Reshaping a minibinder against flagellar protein FliS

Target, FliS from the Bacteroidota/Chlorobiota group: MSTLHYMRQYQEQAVLSASPAQLILKLYDLGIAACKRGDRAKVRAVLVELISALNFEAGGELAERLYALYEFCLRESAIGDLSVVQRILEGLREAWYEGVVMARAA

Starting binder, 83 residues: SPSFEKFQIALIKFLLDILREARKKGKPKPALLELFKLLFSFVAYFLKQAKSSSDSKDSKDLAEEIKKLLQEVEKEFKKVLKQ

Folding the sequences together gives this model.
Amino acid sequence: MSTLHYMRQYQEQAVLSASPAQLILKLYDLGIAACKRGDRAKVRAVLVELISALNFEAGGELAERLYALYEFCLRESAIGDLSVVQRILEGLREAWYEGVVMARAA
Amino acid sequence: SPSFEKFQIALIKFLLDILREARKKGKPKPALLELFKLLFSFVAYFLKQAKSSSDSKDSKDLAEEIKKLLQEVEKEFKKVLKQ
């Protein structure tokens, strides 16, 4: 059973019980945790799922720039510095939290 | 959908944190320079969006904050290049 198959199954379950924004935040959390423990395979699987979740029709230039940033993280996750990948995922998570969770609370 | 302006501000602040860390470590590695280029492409996109957004006081206040943050990013980046 591939990591991509497991991640798709997890994503499908979360769609039944959580909002799309919460799905993205959970993917960031999974990627951050994987970075902290040095699990390059899991980091790559999370990044592939984040790329597959991009909506270029709705997101336009933002989606393209996120794609480029995720691709950079994929290259770094192979043999590079996972602390850099971790920092990027943490920054993106904070941005999504601020833009989705805090905006709704107001 | 997420609040676009708050997403922009959070991402720009993240870029500032990276630039300040890079200054502490001396010359940035090639991968870090590539990351700066990618994040600066966000900055250029956000500046273009801020110029086209001008209709409300809240939108105008957020655009001014973004402009000031972008100026700080440029200042920090120039310092990194001088090291």

The site is mostly helical. Binder helix 1 lies along target R87, I88, G91, A95 and G99, while binder helix 2 runs from target E61 to R75, covering the hydrophobic L62, L66 and F72. All structures and binding effects here come from computation, not measurement. Each variant is made from the parent, the best design so far, and compared with it.

Is F4M/S41Y/Y45E enhancing, neutral or detrimental for predicted affinity?

Result: Strongly detrimental, with no reliable placement on the target. In the parent, binder F4 grazes target L62, S41 makes a backbone hydrogen bond with target R65, and Y45 rests against target E61 and R65. A glutamate near E61 may be repelled, but no mutation can be blamed individually.

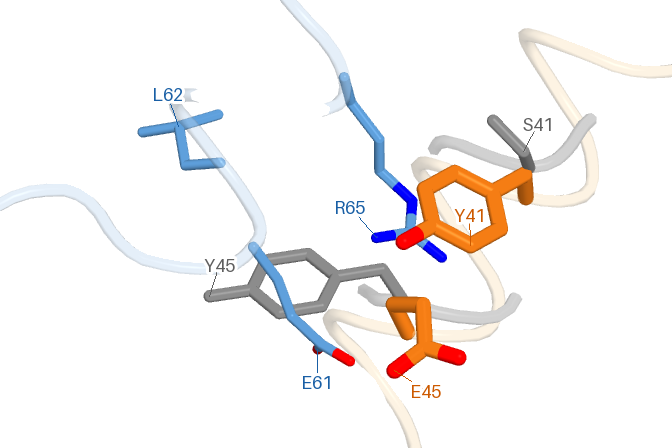
Y45E and S41Y overlaid on the parent's pose, with old side chains gray, new ones orange, and target E61, L62 and R65 blue. Dashes in these pictures mark polar contacts in a single prediction; some don't hold up in repeat predictions, and the text doesn't count them.

Is E34W something I'd regret ordering, binding-wise?

Result: Probably; predicted binding gets worse. Binder E34, on helix 2, touches target F72 and forms a salt bridge with target R75. Tryptophan cannot keep that charge pair, and the variant's position is uncertain.

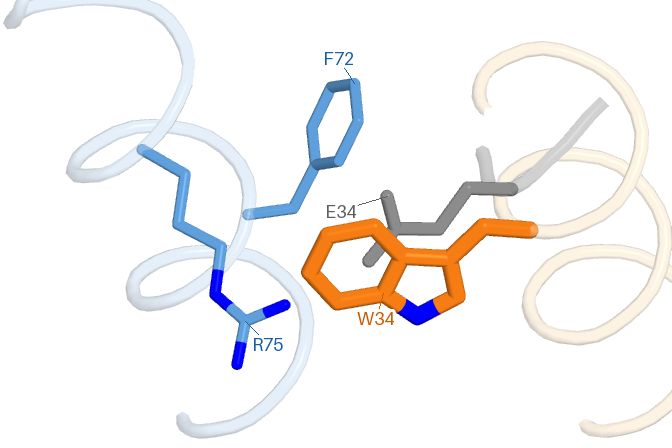
E34W beside target F72 and R75.

Would swapping the parent for the F7L variant improve our hit?

Result: No, a large predicted setback. Binder F7, on helix 1, sits against target A95. With leucine no dependable complex emerges, perhaps because it fills less space than the ring.

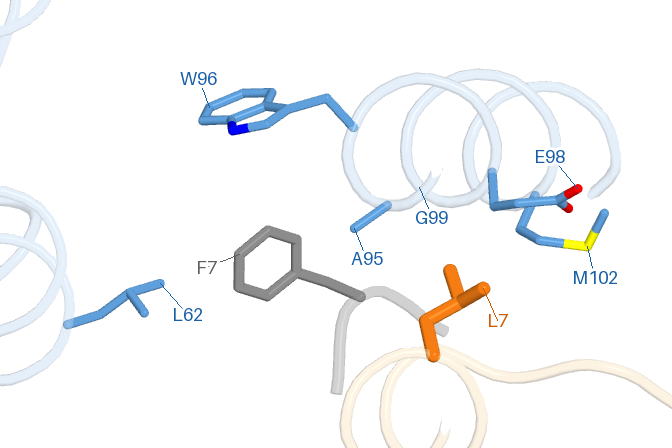
F7L among target L62, A95, W96 and G99.

How does E34T classify for predicted affinity: enhancing, neutral or detrimental?

Result: Detrimental, and the binding arrangement is unclear. Both a small and a bulky replacement now do worse, suggesting that the charge pair with target R75 matters.

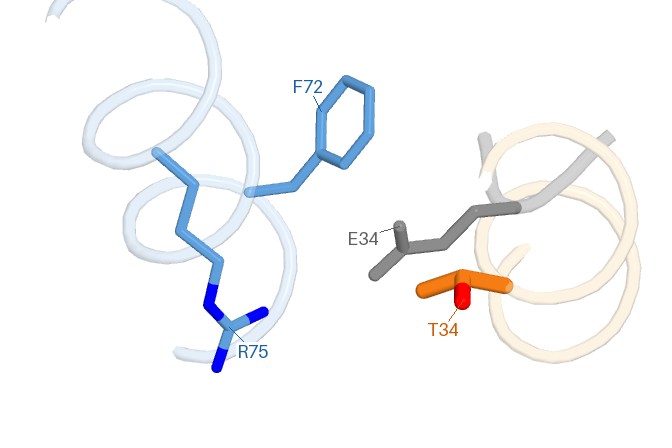
E34T beside target F72 and R75.

Would I regret ordering K67E?

Result: Probably; binding is expected to weaken. Binder K67, on helix 3, has no persistent contact with the target, so the contacts do not explain why this variant cannot be placed reliably.

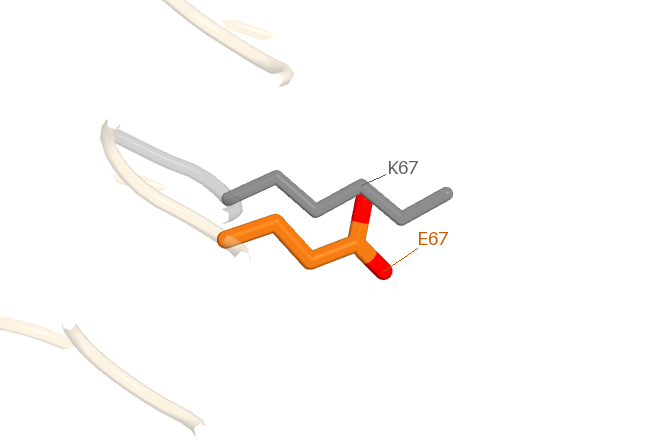
K67E, with no target residue close enough to draw.

Would replacing the parent with F14R improve our hit?

Result: Yes, a predicted improvement, and it becomes the parent. On helix 1, binder F14 lies against target R87, I88 and G91. Arginine keeps the G91 contact and forms a salt bridge with target E94, so a long, charged side chain seems to suit this partly polar patch. Elsewhere, binder S3 reaches target A103, I18 meets target I88, and K27 pairs with target E76, while binder A31 leaves target F72.

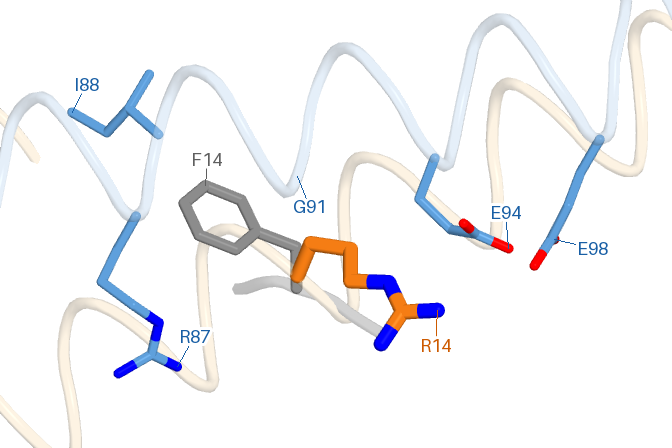
F14R among target R87, I88, G91 and E94.

Is the computed effect of A10D/L38I/F42I enhancing, neutral or detrimental?

Result: Strongly detrimental, leaving no trustworthy complex. Binder A10 faces target A95. On helix 2, L38 covers target A68, L69 and F72, and F42 covers target L62, R65, L66 and L69. Burying an aspartate could be costly, and the branched isoleucines may fit poorly, but their effects cannot be separated.

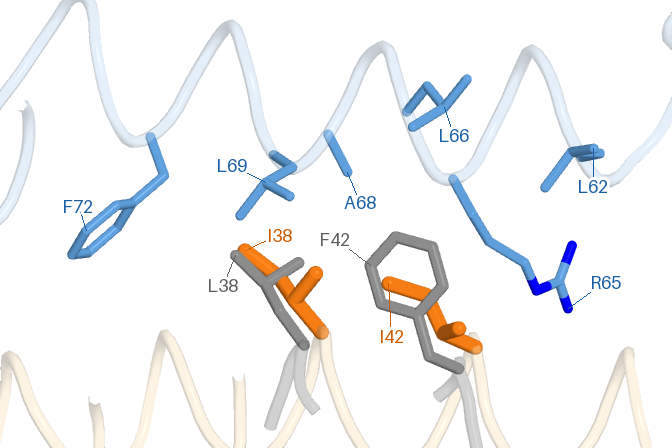
L38I and F42I against target L62, L66, L69 and F72.

Is A10N an order I'd regret?

Result: Probably; predicted binding gets much worse, with no clear placement. Binder alanine and target A95 make a small, nonpolar contact. Asparagine, like aspartate, may be too large or too polar for it.

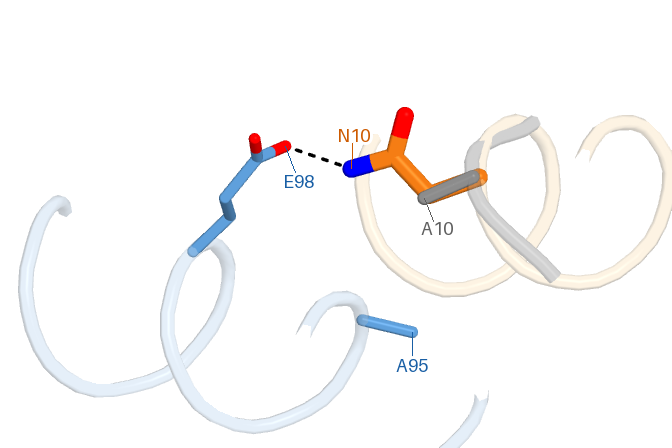
A10N beside target A95 and E98.

Would moving to F4Y/E34D/L38R improve on the parent?

Result: No, a major predicted setback, with the binding geometry unresolved. Binder F4 gains a hydroxyl near target L62, the acid reaching target R75 is shortened, and arginine replaces the leucine covering target A68, L69 and F72. Charge on that hydrophobic patch is a plausible cause, though untested alone.

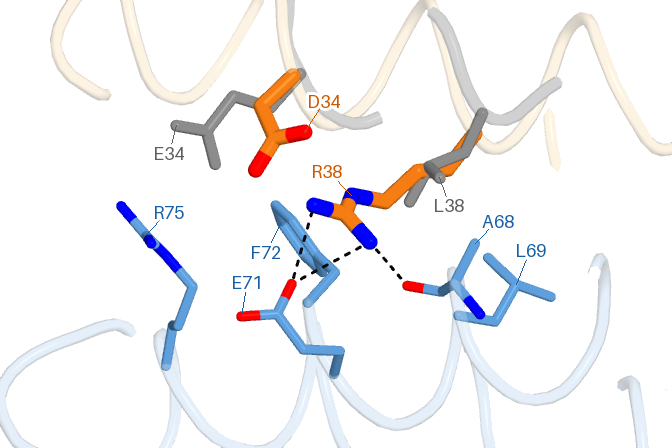
L38R and E34D near target A68, L69, F72 and R75.

Does F46L count as enhancing, neutral or detrimental for modelled affinity?

Result: Strongly detrimental. Binder F46, on helix 2, leans on target L62. The variant finds no convincing fit, suggesting that leucine, although hydrophobic, lacks the necessary reach or shape.

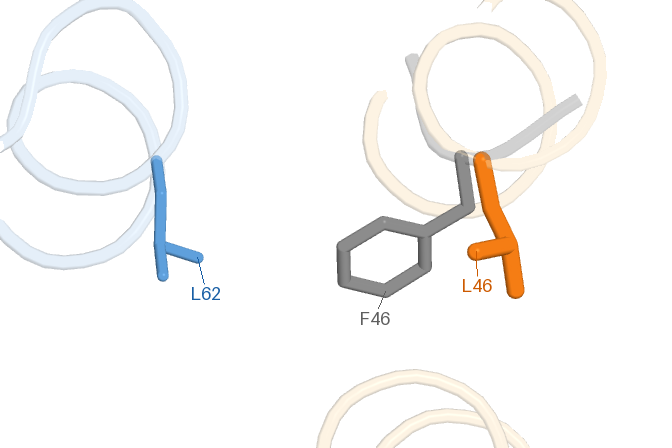
F46L beside target L62.

Binding-wise, would I regret F7Y?

Result: Probably; predicted binding falls sharply and the placement becomes doubtful. In this parent, binder F7 nestles among target L62, A95 and W96. Tyrosine adds only a hydroxyl, which may lack room or a hydrogen-bond partner there.

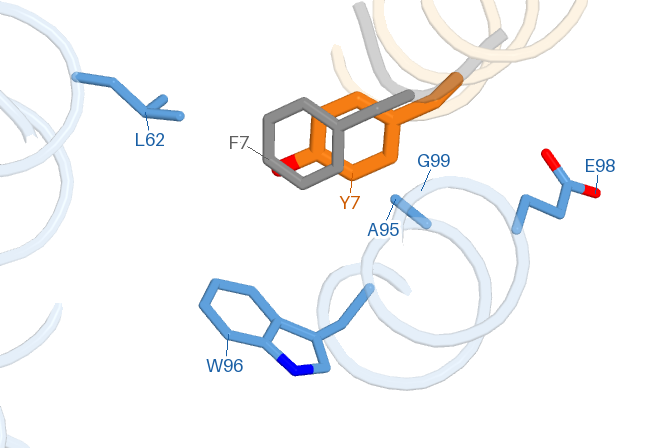
F7Y among target L62, A95 and W96.

Would trading the parent for K27Y improve our hit?

Result: Yes, a large predicted improvement, carried forward with F14R. Binder K27, in a loop, forms a salt bridge with target E76 and touches target V84. Tyrosine hydrogen-bonds to E76 instead and lies against target F72, E76, D81 and V84. The gain probably comes from broader packing that still offers E76 a polar partner. Binder A31 also regains target F72, while binder L38 loses it.

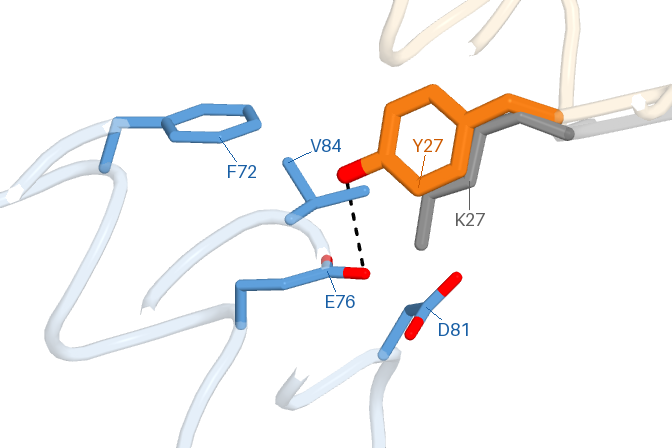
K27Y among target F72, E76, D81 and V84.

Is E64K predicted to be enhancing, neutral or detrimental?

Result: Neutral, so the parent stays. Neither side chain makes lasting contact with the target from this position on binder helix 3.

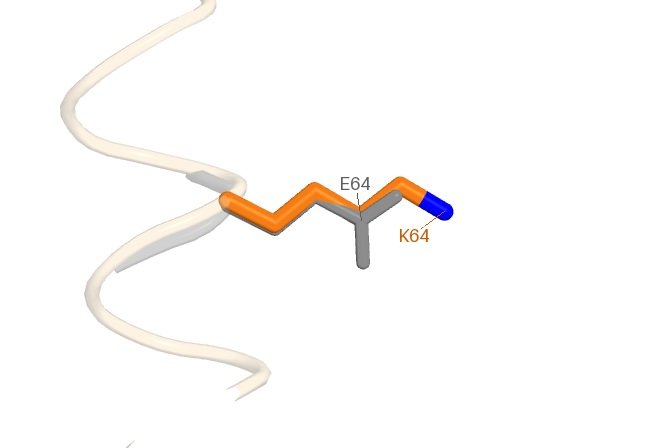
E64K, with no target residue near enough to show.

Would I regret ordering F7L on the current parent?

Result: Probably; predicted binding is again much worse. Leucine touches target G99 but gives up the ring's contacts with target L62, A95 and W96. Together with F7Y, this suggests that the pocket selects for both shape and nonpolar character.

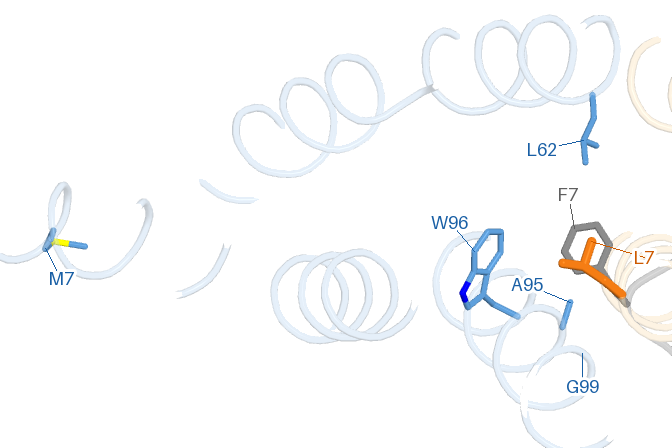
F7L with target M7, L62, A95, W96 and G99.

Would swapping in K6R/I18V/A31K improve our hit?

Result: Yes, a predicted improvement, and the new parent. Binder R6 keeps the lysine's contact with target M102 and adds a hydrogen bond to its backbone. V18 touches target R87 and I88, as isoleucine does. K31 trades alanine's contact with target F72 for a salt bridge with target E76. Elsewhere, binder A10 gains target E98, L11 gains target A95, and S3 loses target A103. The new polar bonds may account for the gain, but no mutation is tested alone.

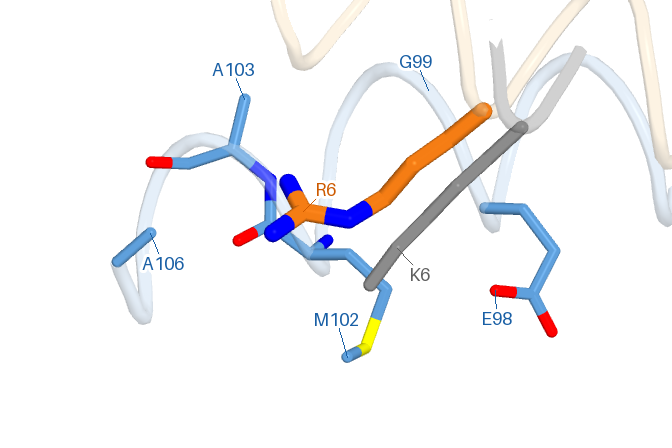
K6R near target E98, G99, M102 and A103.

How does R14L/L15Q/L35F classify for predicted affinity: enhancing, neutral or detrimental?

Result: Strongly detrimental, with no credible bound arrangement. In the parent, binder R14 meets target G91 and E94, L15 meets target L69, and L35 meets target F72 and I88. Lost charge at 14, added polarity at 15 or crowding at 35 could each contribute.

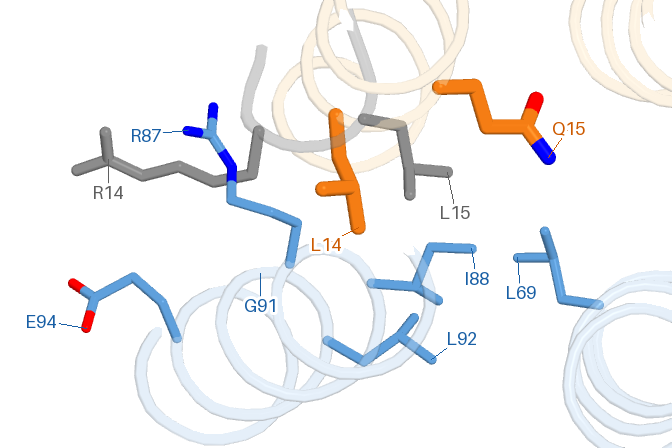
R14L and L15Q near target L69, I88, G91 and E94.

The best design carries K6R/F14R/I18V/K27Y/A31K and is predicted to bind far better than the start: SPSFERFQIALIKRLLDVLREARKKGYPKPKLLELFKLLFSFVAYFLKQAKSSSDSKDSKDLAEEIKKLLQEVEKEFKKVLKQ

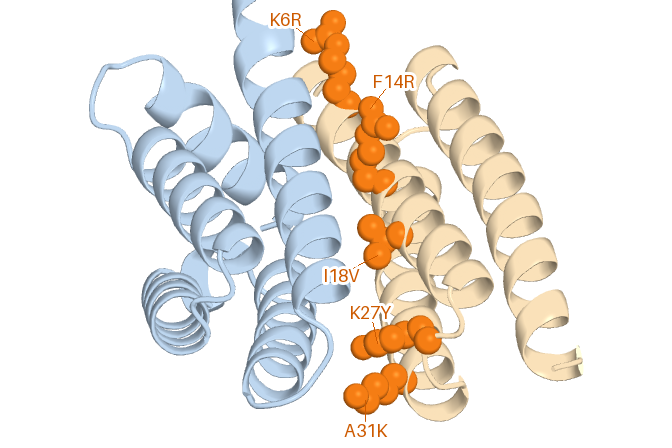
The final complex, with the target pale blue, the binder pale orange, and side chains that differ from the start as orange spheres.

Against FliS, the predictions favor a closely fitted hydrophobic center. That means phenylalanine at binder positions 7 and 46, around target L62, and a small alanine at 10, facing target A95. Binder L15, L35, L38 and F42 extend this surface across target L69, F72 and I88, although they are only mutated in combinations.

Around that center, the predictions favor tyrosine at binder position 27, packing near target F72 and bonding to target E76, arginine at 14 near target E94, and glutamate at 34 opposite target R75. The salt bridge first seen from R14 does not persist in the final model, although the contact does. Binder R6, V18 and K31 are supported only as a group.

The predictions argue against shrinking binder F7 or F46 to leucine, adding polar groups at 7 or 10, and removing the acid at 34. Charge reversals on binder helix 3, away from the interface, bring no predicted gain and can carry a cost.